# Shaping a nanobody against ribonuclease P protein

The target is the ribonuclease P protein component from a Clostridiales bacterium: MGGWGRALQRQYRLGPDRQFRYVYRRGCRVSGKDITLLYVRSRQKRVGFSVSKKVGGAVVRNRTKRLLREVFRPRMADLPNGLYVVIARPGLPSQTFLQLSQNVDGLLQKLIRTQSAEPRRDQGSRNP

The starting binder is a 112-residue nanobody: EVQLVESGGGLVQAGGSLRLSCVASGISASLNNMAWYRQPPGNERDWVATISKFGTDYADSVKGRFTVSRDNAKNTLYLQMNSLEPEDTATYYCWDTNNWIWGQGTLVTVSS

In silico complex, binder last:
Amino acid sequence: MGGWGRALQRQYRLGPDRQFRYVYRRGCRVSGKDITLLYVRSRQKRVGFSVSKKVGGAVVRNRTKRLLREVFRPRMADLPNGLYVVIARPGLPSQTFLQLSQNVDGLLQKLIRTQSAEPRRDQGSRNP
Amino acid sequence: EVQLVESGGGLVQAGGSLRLSCVASGISASLNNMAWYRQPPGNERDWVATISKFGTDYADSVKGRFTVSRDNAKNTLYLQMNSLEPEDTATYYCWDTNNWIWGQGTLVTVSS
Repeated sequence: MGGWGRALQRQYRLGPDRQFRYVYRRGCRVSGKDITLLYVRSRQKRVGFSVSKKVGGAVVRNRTKRLLREVFRPRMADLPNGLYVVIARPGLPSQTFLQLSQNVDGLLQKLIRTQSAEPRRDQGSRNP
Repeated sequence: EVQLVESGGGLVQAGGSLRLSCVASGISASLNNMAWYRQPPGNERDWVATISKFGTDYADSVKGRFTVSRDNAKNTLYLQMNSLEPEDTATYYCWDTNNWIWGQGTLVTVSS
């Protein structure tokens, strides 16, 4: 079953602009090499990609989005539920697929550590 | 619905070892993103360890003494606790980071 050539599945794509704005406003920020991740808890599992004009021209930005989709696609099942915005920074296009994959794995480990360590203190709520 | 049940707690002397288990059950149960916490008597729950497909992390106070692991075939998360100290006395909880669910807890008492 080698069906990995496809882009990120539609069920995992972050929806309209208001979801992006919601994640930008409410999201927990975790940063790594040339990449920033915003995350909000949700029963949905969706990811969106934001590549600023500082990364390059339209061709470079589109290639960057495609690369990020390819890195995230095999990882989607292993992510915590929630809404994600992946922000590419200018150095990202110079990374290889392997370098980016390793950096994303480190970033996700950091996110999961952050979500495990202090979620209760930040919210002030009690969980049973 | 997901349910988590811890076991393996008990009384152990300082310097001893204990292995805790956390069994996950329910329709959406998985061990993809799990953590251990502990609540010392009269205190808040403190993070102990995290395990995911992307790596493991430990609180500084347990690093080198505790090891988190999982057996996906048994839907069971483990915490191996070695070189136990009296300050490790606490109720230990597993936490499902995907579904934000706590287990019921298992008491560990470390005597001098």

The site includes two helical stretches of the target, P74 to D78 and D105 to A117, the loop from L79 to N81, and a strand carrying R41. The nanobody's CDR1 lies near target A77 to P80, its CDR2 against both helices, and its CDR3 near target N81 and S116. Numbering is sequential along each chain and follows no antibody scheme.

All structures and outcomes here are computed predictions, with nothing measured at the bench. Each round alters the running best, initially the starting design.

## CDR2 and the target helices

Round 1 makes G55Y and T56N, and the variant is predicted to associate less readily than the running best. Originally, binder G55 grazes target Q109, to which the backbone of binder T56 hydrogen-bonds. The variant cannot be placed reliably, so its contacts offer no explanation.

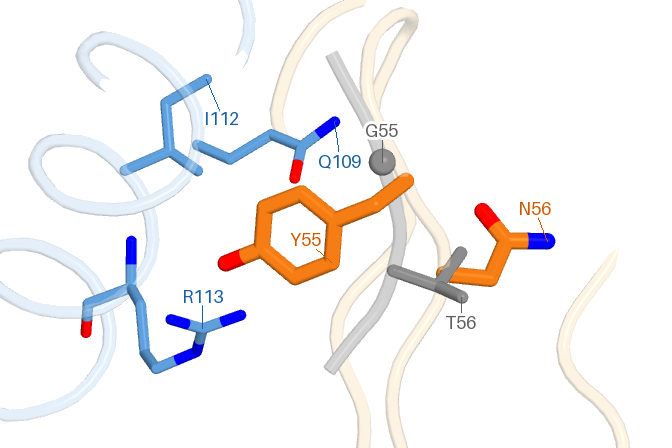
G55Y and T56N near target Q109, I112 and R113, with old side chains gray, new ones orange and target residues blue. In every panel, a dashed line is a polar contact in that particular model; some don't hold up in repeat predictions, and the text doesn't count them.

In round 2, the F54H and G55K variant shows far poorer predicted binding. Binder F54 normally nestles among target L79, L108 and I112, bordered by R75, D78, D105 and Q109. No dependable pose emerges. Polar histidine may suit this hydrophobic patch badly, but the lysine replacing glycine could also be responsible.

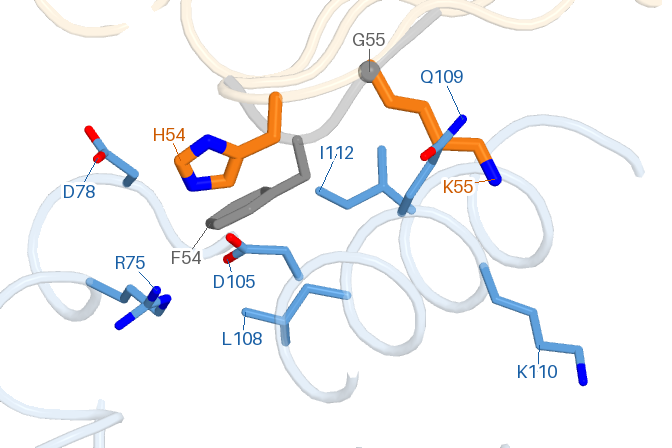
F54H and G55K laid onto the earlier pose, near target D78, L108, Q109 and I112.

Round 3 tries F54V and G55V, and the computed consequence is weakened binding. Binder V54 reaches only target Q109, through packing and a backbone hydrogen bond, while binder V55 rests against target Q109, I112 and R113. Packing on target P80 and S116 thins elsewhere. Two short hydrophobic side chains apparently cannot replace a ring that spans both helices.

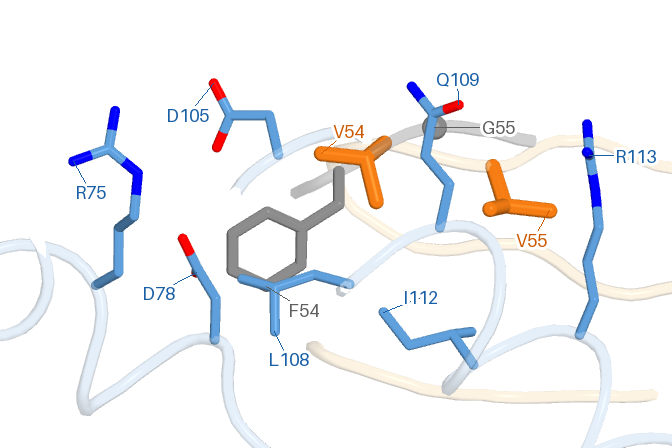
F54V and G55V beside target D78, L108, Q109, I112 and R113.

For round 4, F54K with N98L, we'd expect binding to be far weaker than the running best's. Lysine brings a charge to the ring's hydrophobic seat, and leucine replaces a CDR3 residue whose backbone bonds to target N81. Burying a charge is usually costly, but the variant's placement is uncertain and neither substitution is tested alone.

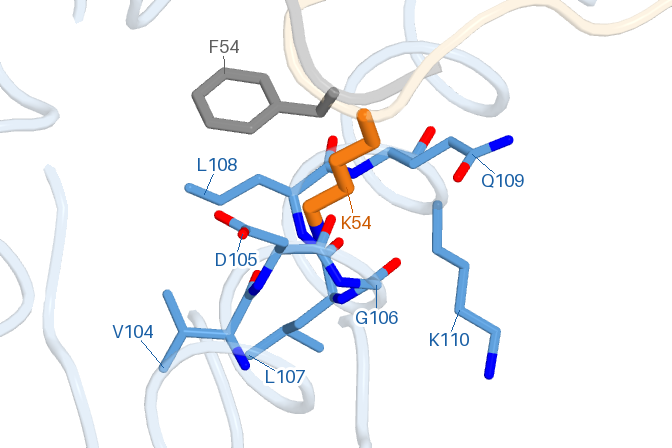
F54K laid onto the earlier pose, near target D105, L108 and Q109.

## Around target P80, N81 and S116

Round 5 pairs T50L with N98H, and frankly the prediction looks like a large step backward. Binder T50 touches and hydrogen-bonds to target S116, and leucine has no hydroxyl to offer. Histidine also alters the residue facing target N81. Without a trustworthy pose, either explanation remains conjecture.

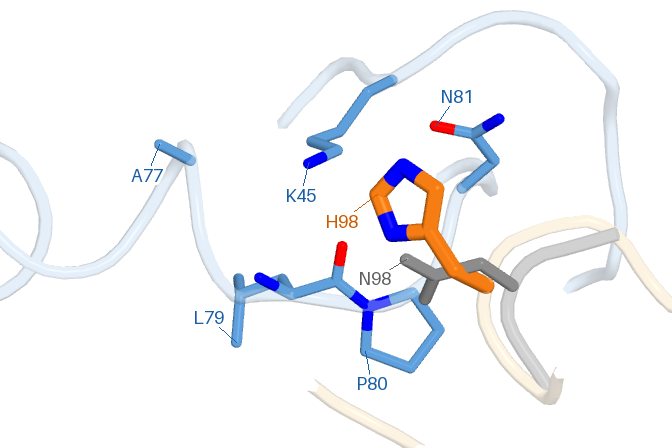
N98H near target A77, L79, P80 and N81.

Round 6 introduces N33M and W95T, a variant expected to associate less readily than the running best. Binder N33 bonds to the backbone of target D78 and leans on P80, whereas binder W95 only brushes target R41. The new side chains cannot be located with confidence, leaving the cause open.

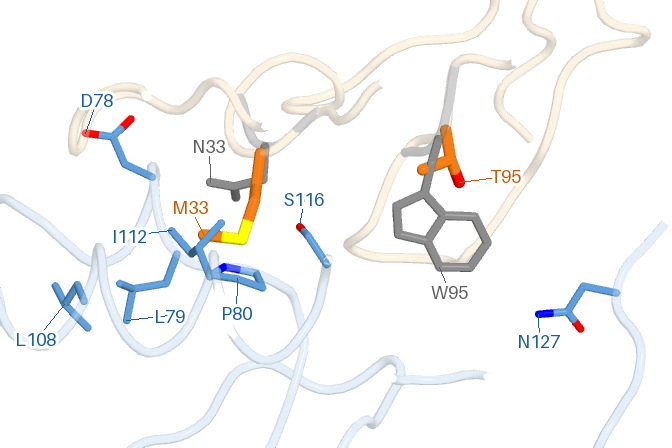
N33M and W95T laid onto the earlier pose, near target D78, P80, I112 and S116.

In round 7, the F54Y and T56R variant shows roughly unchanged predicted binding, so the starting design stays. Binder Y54 keeps target L108, Q109 and I112 and hydrogen-bonds to D105, but gives up R75, D78 and L79. Binder R56 loses threonine's backbone bond to target Q109. An aromatic ring of similar size seems to preserve enough packing.

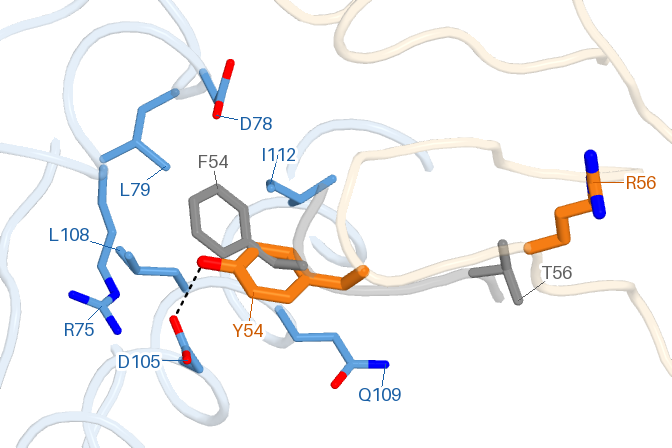
F54Y and T56R beside target D78, D105, L108, Q109 and I112.

Round 8 makes N33L and T97F, and the computed consequence is greatly strengthened binding. Binder L33 trades the bond to target D78's backbone for packing on I112, while keeping P80. Binder F97 drops threonine's bond to target S116, lies against P80 and R120, and forms a backbone-to-backbone bond with N81 as the pose shifts. Covering the target's proline with nonpolar side chains plausibly outweighs the lost bonds, though the credit cannot be divided. Both substitutions carry forward.

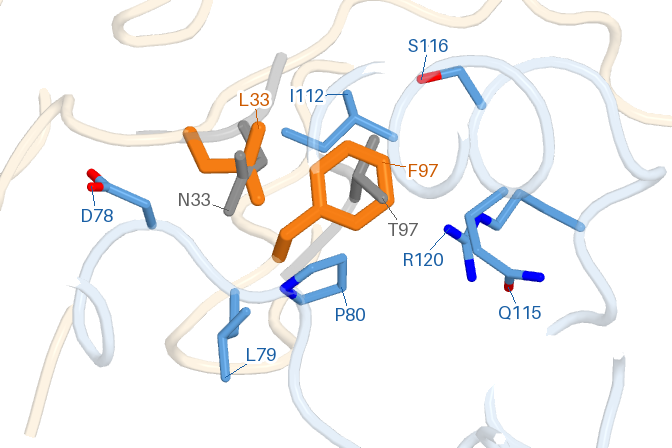
N33L and T97F among target D78, P80, I112, S116 and R120.

## Target D78 and the surrounding surface

For round 9, K53R with W100D, we'd expect stronger binding than the running best's. Binder R53 retains lysine's salt bridge to target D78 and adds a bond to the backbone of P74, still near the like-charged R75. Binder D100 abandons tryptophan's packing on target R41, S42, R43 and N81. The pose shifts, and binder F54 gains contact with target R75, D78 and L79, which may explain the benefit. Both substitutions are kept.

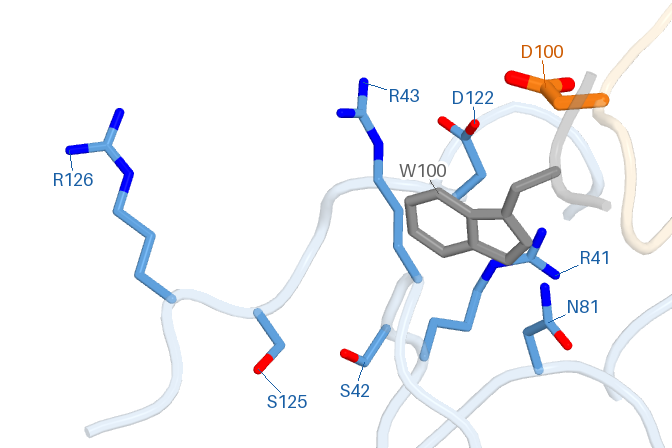
W100D near target R41, S42, R43 and N81.

Round 10 combines F54T and D100K, and honestly the modelled mutant looks like a major setback. No reliable pose is found. Threonine is probably too small to fill the ring's place between the helices. Binder D100 has no stable contact to lose, though reversing its charge near target arginines could also hurt.

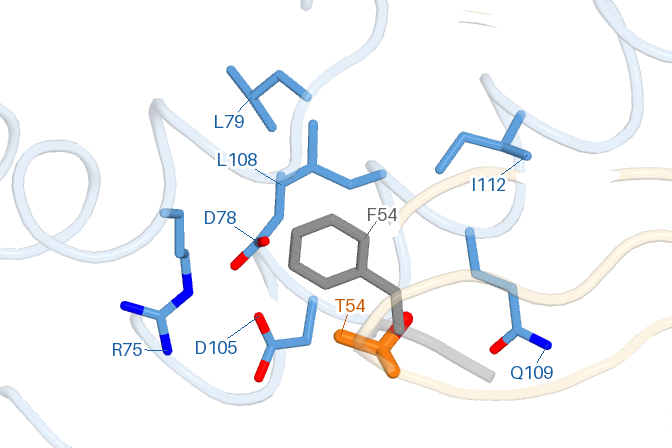
F54T laid onto the earlier pose, among target R75, L79, L108 and I112.

Round 11 tries L33I and R53H, and the variant is predicted to associate about as readily as the running best. Binder I33 covers target P80 and I112 as leucine does. Binder H53 still touches target D78 but loses the salt bridge and the P74 bond, while binder N32 gains a bond to target A77's backbone. These changes may offset one another, and neither substitution is kept.

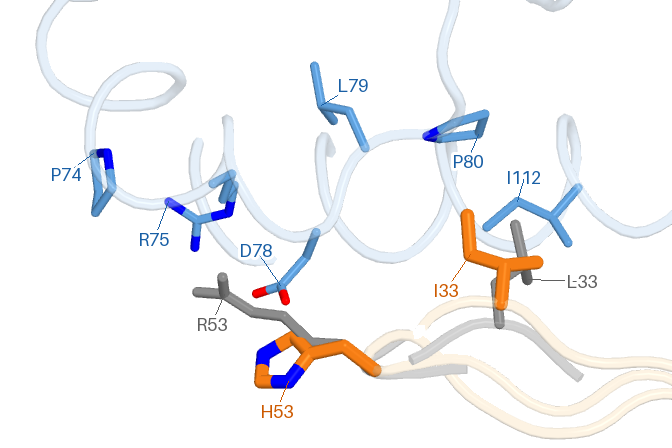
L33I and R53H beside target P74, D78, P80 and I112.

In round 12, the L33N and D100W variant shows far poorer predicted binding. Both positions revert to their starting residues: binder N33 regains target D78's backbone but leaves I112, and binder W100 returns to target R41 and N81. As the pose moves, binder F54 loses target R75 and D78, and binder W47 loses target R113. The recovered contacts seem to come at the expense of better seating elsewhere.

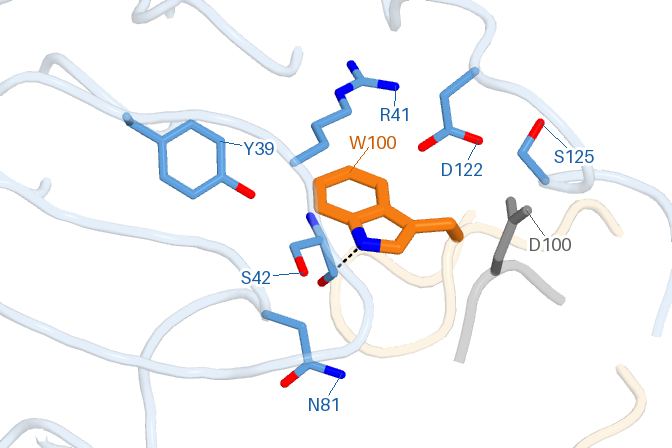
D100W near target Y39, R41, S42 and N81.

## Along the helix from target Q109 to S116

Round 13 makes D57T and F97G, and the computed consequence is sharply weakened binding. Binder T57 still touches target R113 but cannot form aspartate's salt bridge. Binder F97, by now resting on target Q115 and S116, gives way to a glycine with no lasting contact, and neighboring binder N98 loses its hold on target L79 and P80. Either the missing charge or the missing ring could account for the drop.

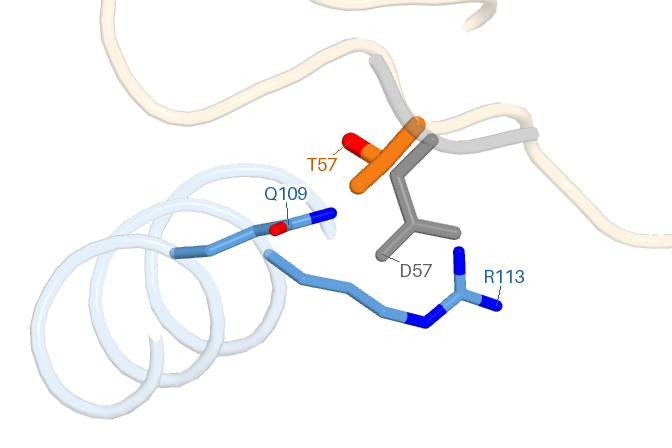
D57T beside target Q109 and R113.

For round 14, S52G with R53K, we'd expect weaker binding than the running best's. Binder G52 loses serine's faint touch on target I112, and binder K53 keeps the salt bridge to target D78 without reaching P74. Binder T56's backbone bond to target Q109 also disappears. Glycine may loosen CDR2, but its effect cannot be separated from lysine's.

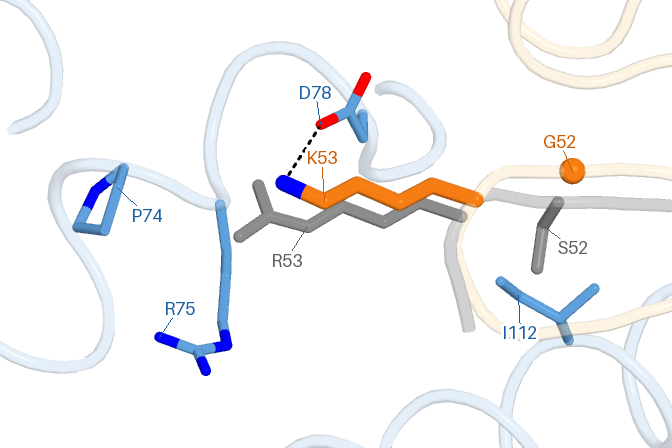
S52G and R53K near target P74, R75, D78 and I112.

Round 15 brings L33F and F97L, and frankly the prediction looks like a long step backward. Binder F33 adds target D78 and L79 to leucine's P80 and I112. Binder L97 touches target P80 and Q115 rather than Q115 and S116, and binder N98 loses its bond to target L79's backbone. Both positions remain hydrophobic, which suggests that shape matters too.

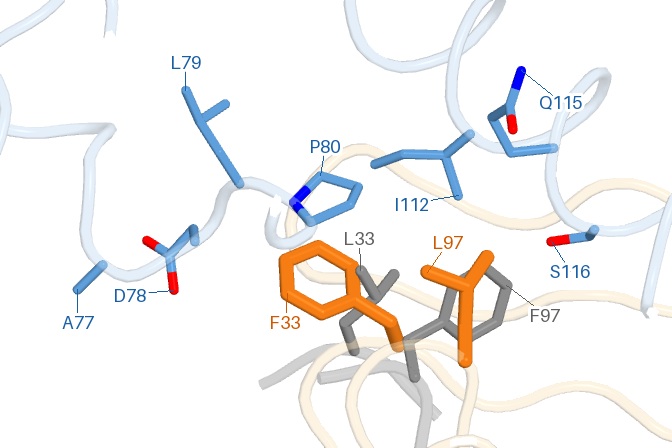
L33F and F97L among target D78, L79, P80, I112 and Q115.

Round 16 introduces T50H and S52W, a variant expected to associate far less readily than the running best. Binder H50 preserves the bond to target S116 and adds packing on I112. Binder W52 spreads over target L79, P80, L108, Q109 and I112, where serine hardly reaches. The pose shifts, and binder F54 loses target L79, D105 and L108. Tryptophan appears to compete with its neighbor for the same surface.

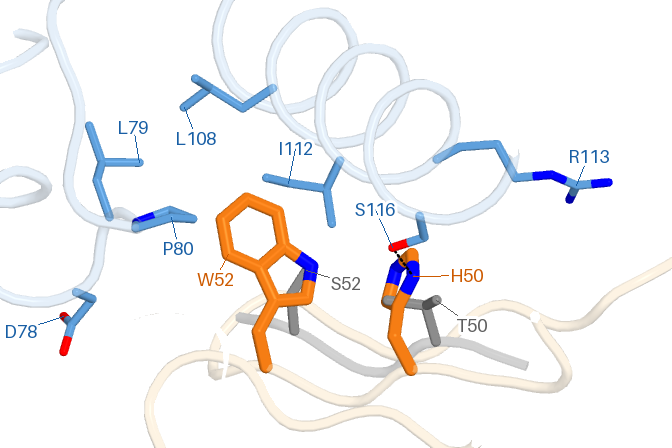
T50H and S52W among target L79, P80, L108, I112 and S116.

## CDR1 and the polar rim

In round 17, the L33I and N99R variant shows better predicted binding, and both substitutions carry forward. Their own contacts do not explain it: binder position 33 covers target P80 and I112 either way, and position 99 has no steady partner before or after. The gains lie elsewhere, as binder N32 bonds to target A77's backbone, binder D57 bonds to target Q109, and binder W95 settles against target R41.

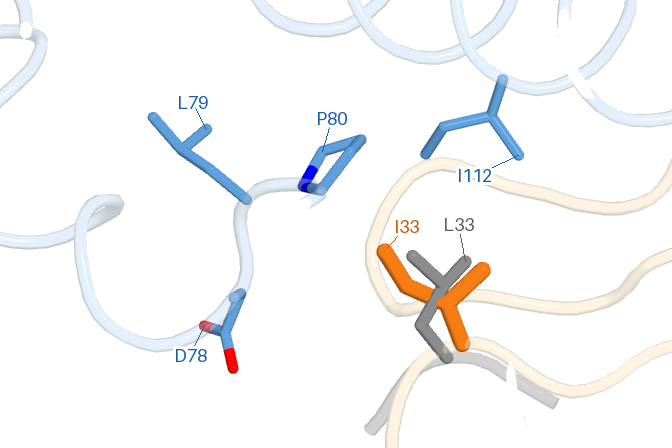
L33I beside target D78, L79, P80 and I112.

Round 18 tries R53I and D57N, and the computed consequence is essentially preserved binding, so the running best stands. Binder I53 keeps only its packing on target D78. Binder N57 still touches target R113 and bonds to the backbone of Q109. Both positions lose their salt bridges, suggesting that these charge pairs contribute little in this design.

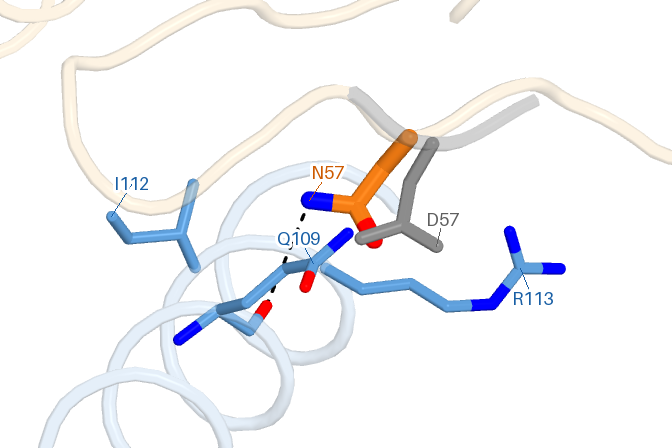
D57N near target Q109, I112 and R113.

For round 19, N32H with R53L, we'd expect binding on par with the running best's, and neither is adopted. Binder H32 retains the bond to target A77's backbone, packs against that residue and bonds to target D78. Binder L53 touches target D78 without arginine's polar links, and binder W95 leaves target R41. Position 53 again seems tolerant, although histidine may be compensating.

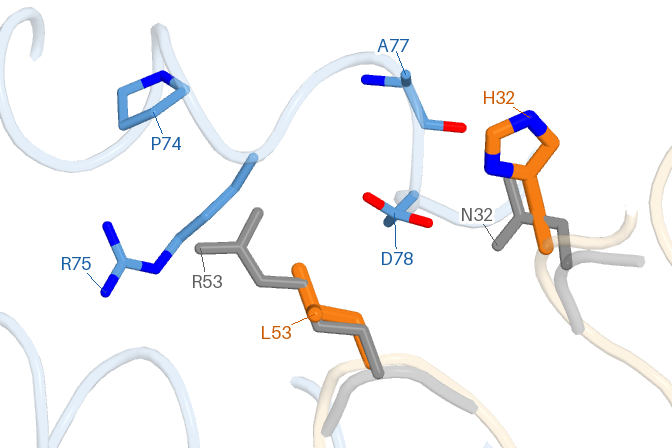
N32H and R53L beside target P74, R75, A77 and D78.

## The whole interface

The overall best comes from round 17 and differs from the start by N33I, K53R, T97F, N99R and W100D. It is predicted to bind far better than the starting design, with a confidently modelled interface.

Its sequence is: EVQLVESGGGLVQAGGSLRLSCVASGISASLNIMAWYRQPPGNERDWVATISRFGTDYADSVKGRFTVSRDNAKNTLYLQMNSLEPEDTATYYCWDFNRDIWGQGTLVTVSS

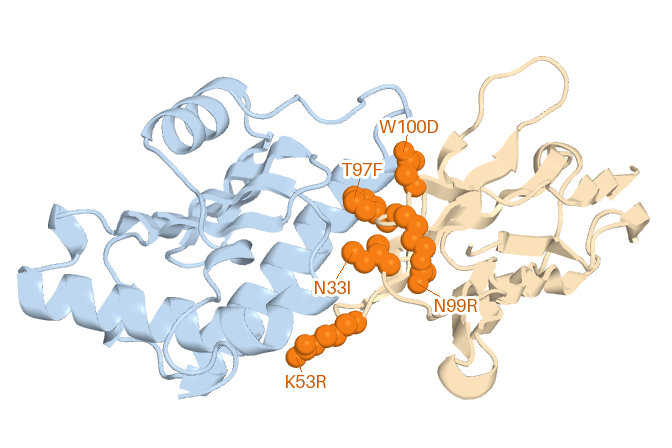
The final complex, with the target pale blue, the binder pale orange and side chains that differ from the start as orange spheres.

The predictions favor a well-fitted hydrophobic center, although paired substitutions make each position's role an inference. Binder position 54 prefers phenylalanine, or perhaps tyrosine, against target L108 and I112. Position 33 favors leucine or isoleucine across target P80 and I112, and position 97 favors phenylalanine near target P80 and Q115.

Around that center, the favored design keeps hydrogen bonds from binder T50 to target S116, from binder T56's backbone to target Q109, and from binder N98 to the backbone of target L79 and N81. Charge at the rim looks more negotiable: binder R53 and D57 pair with target D78 and R113, yet uncharged replacements fare about as well. Binder R99 and D100 accompany improvements without steady contacts of their own.

The predictions argue against small or charged residues, or histidine, at binder position 54, against exchanging the aliphatic and aromatic side chains at 33 and 97, and against crowding 50 and 52. Every variant replacing binder G55 also fares worse. Above all, they favor added packing that leaves the binder's ring at position 54 seated on its hydrophobic patch.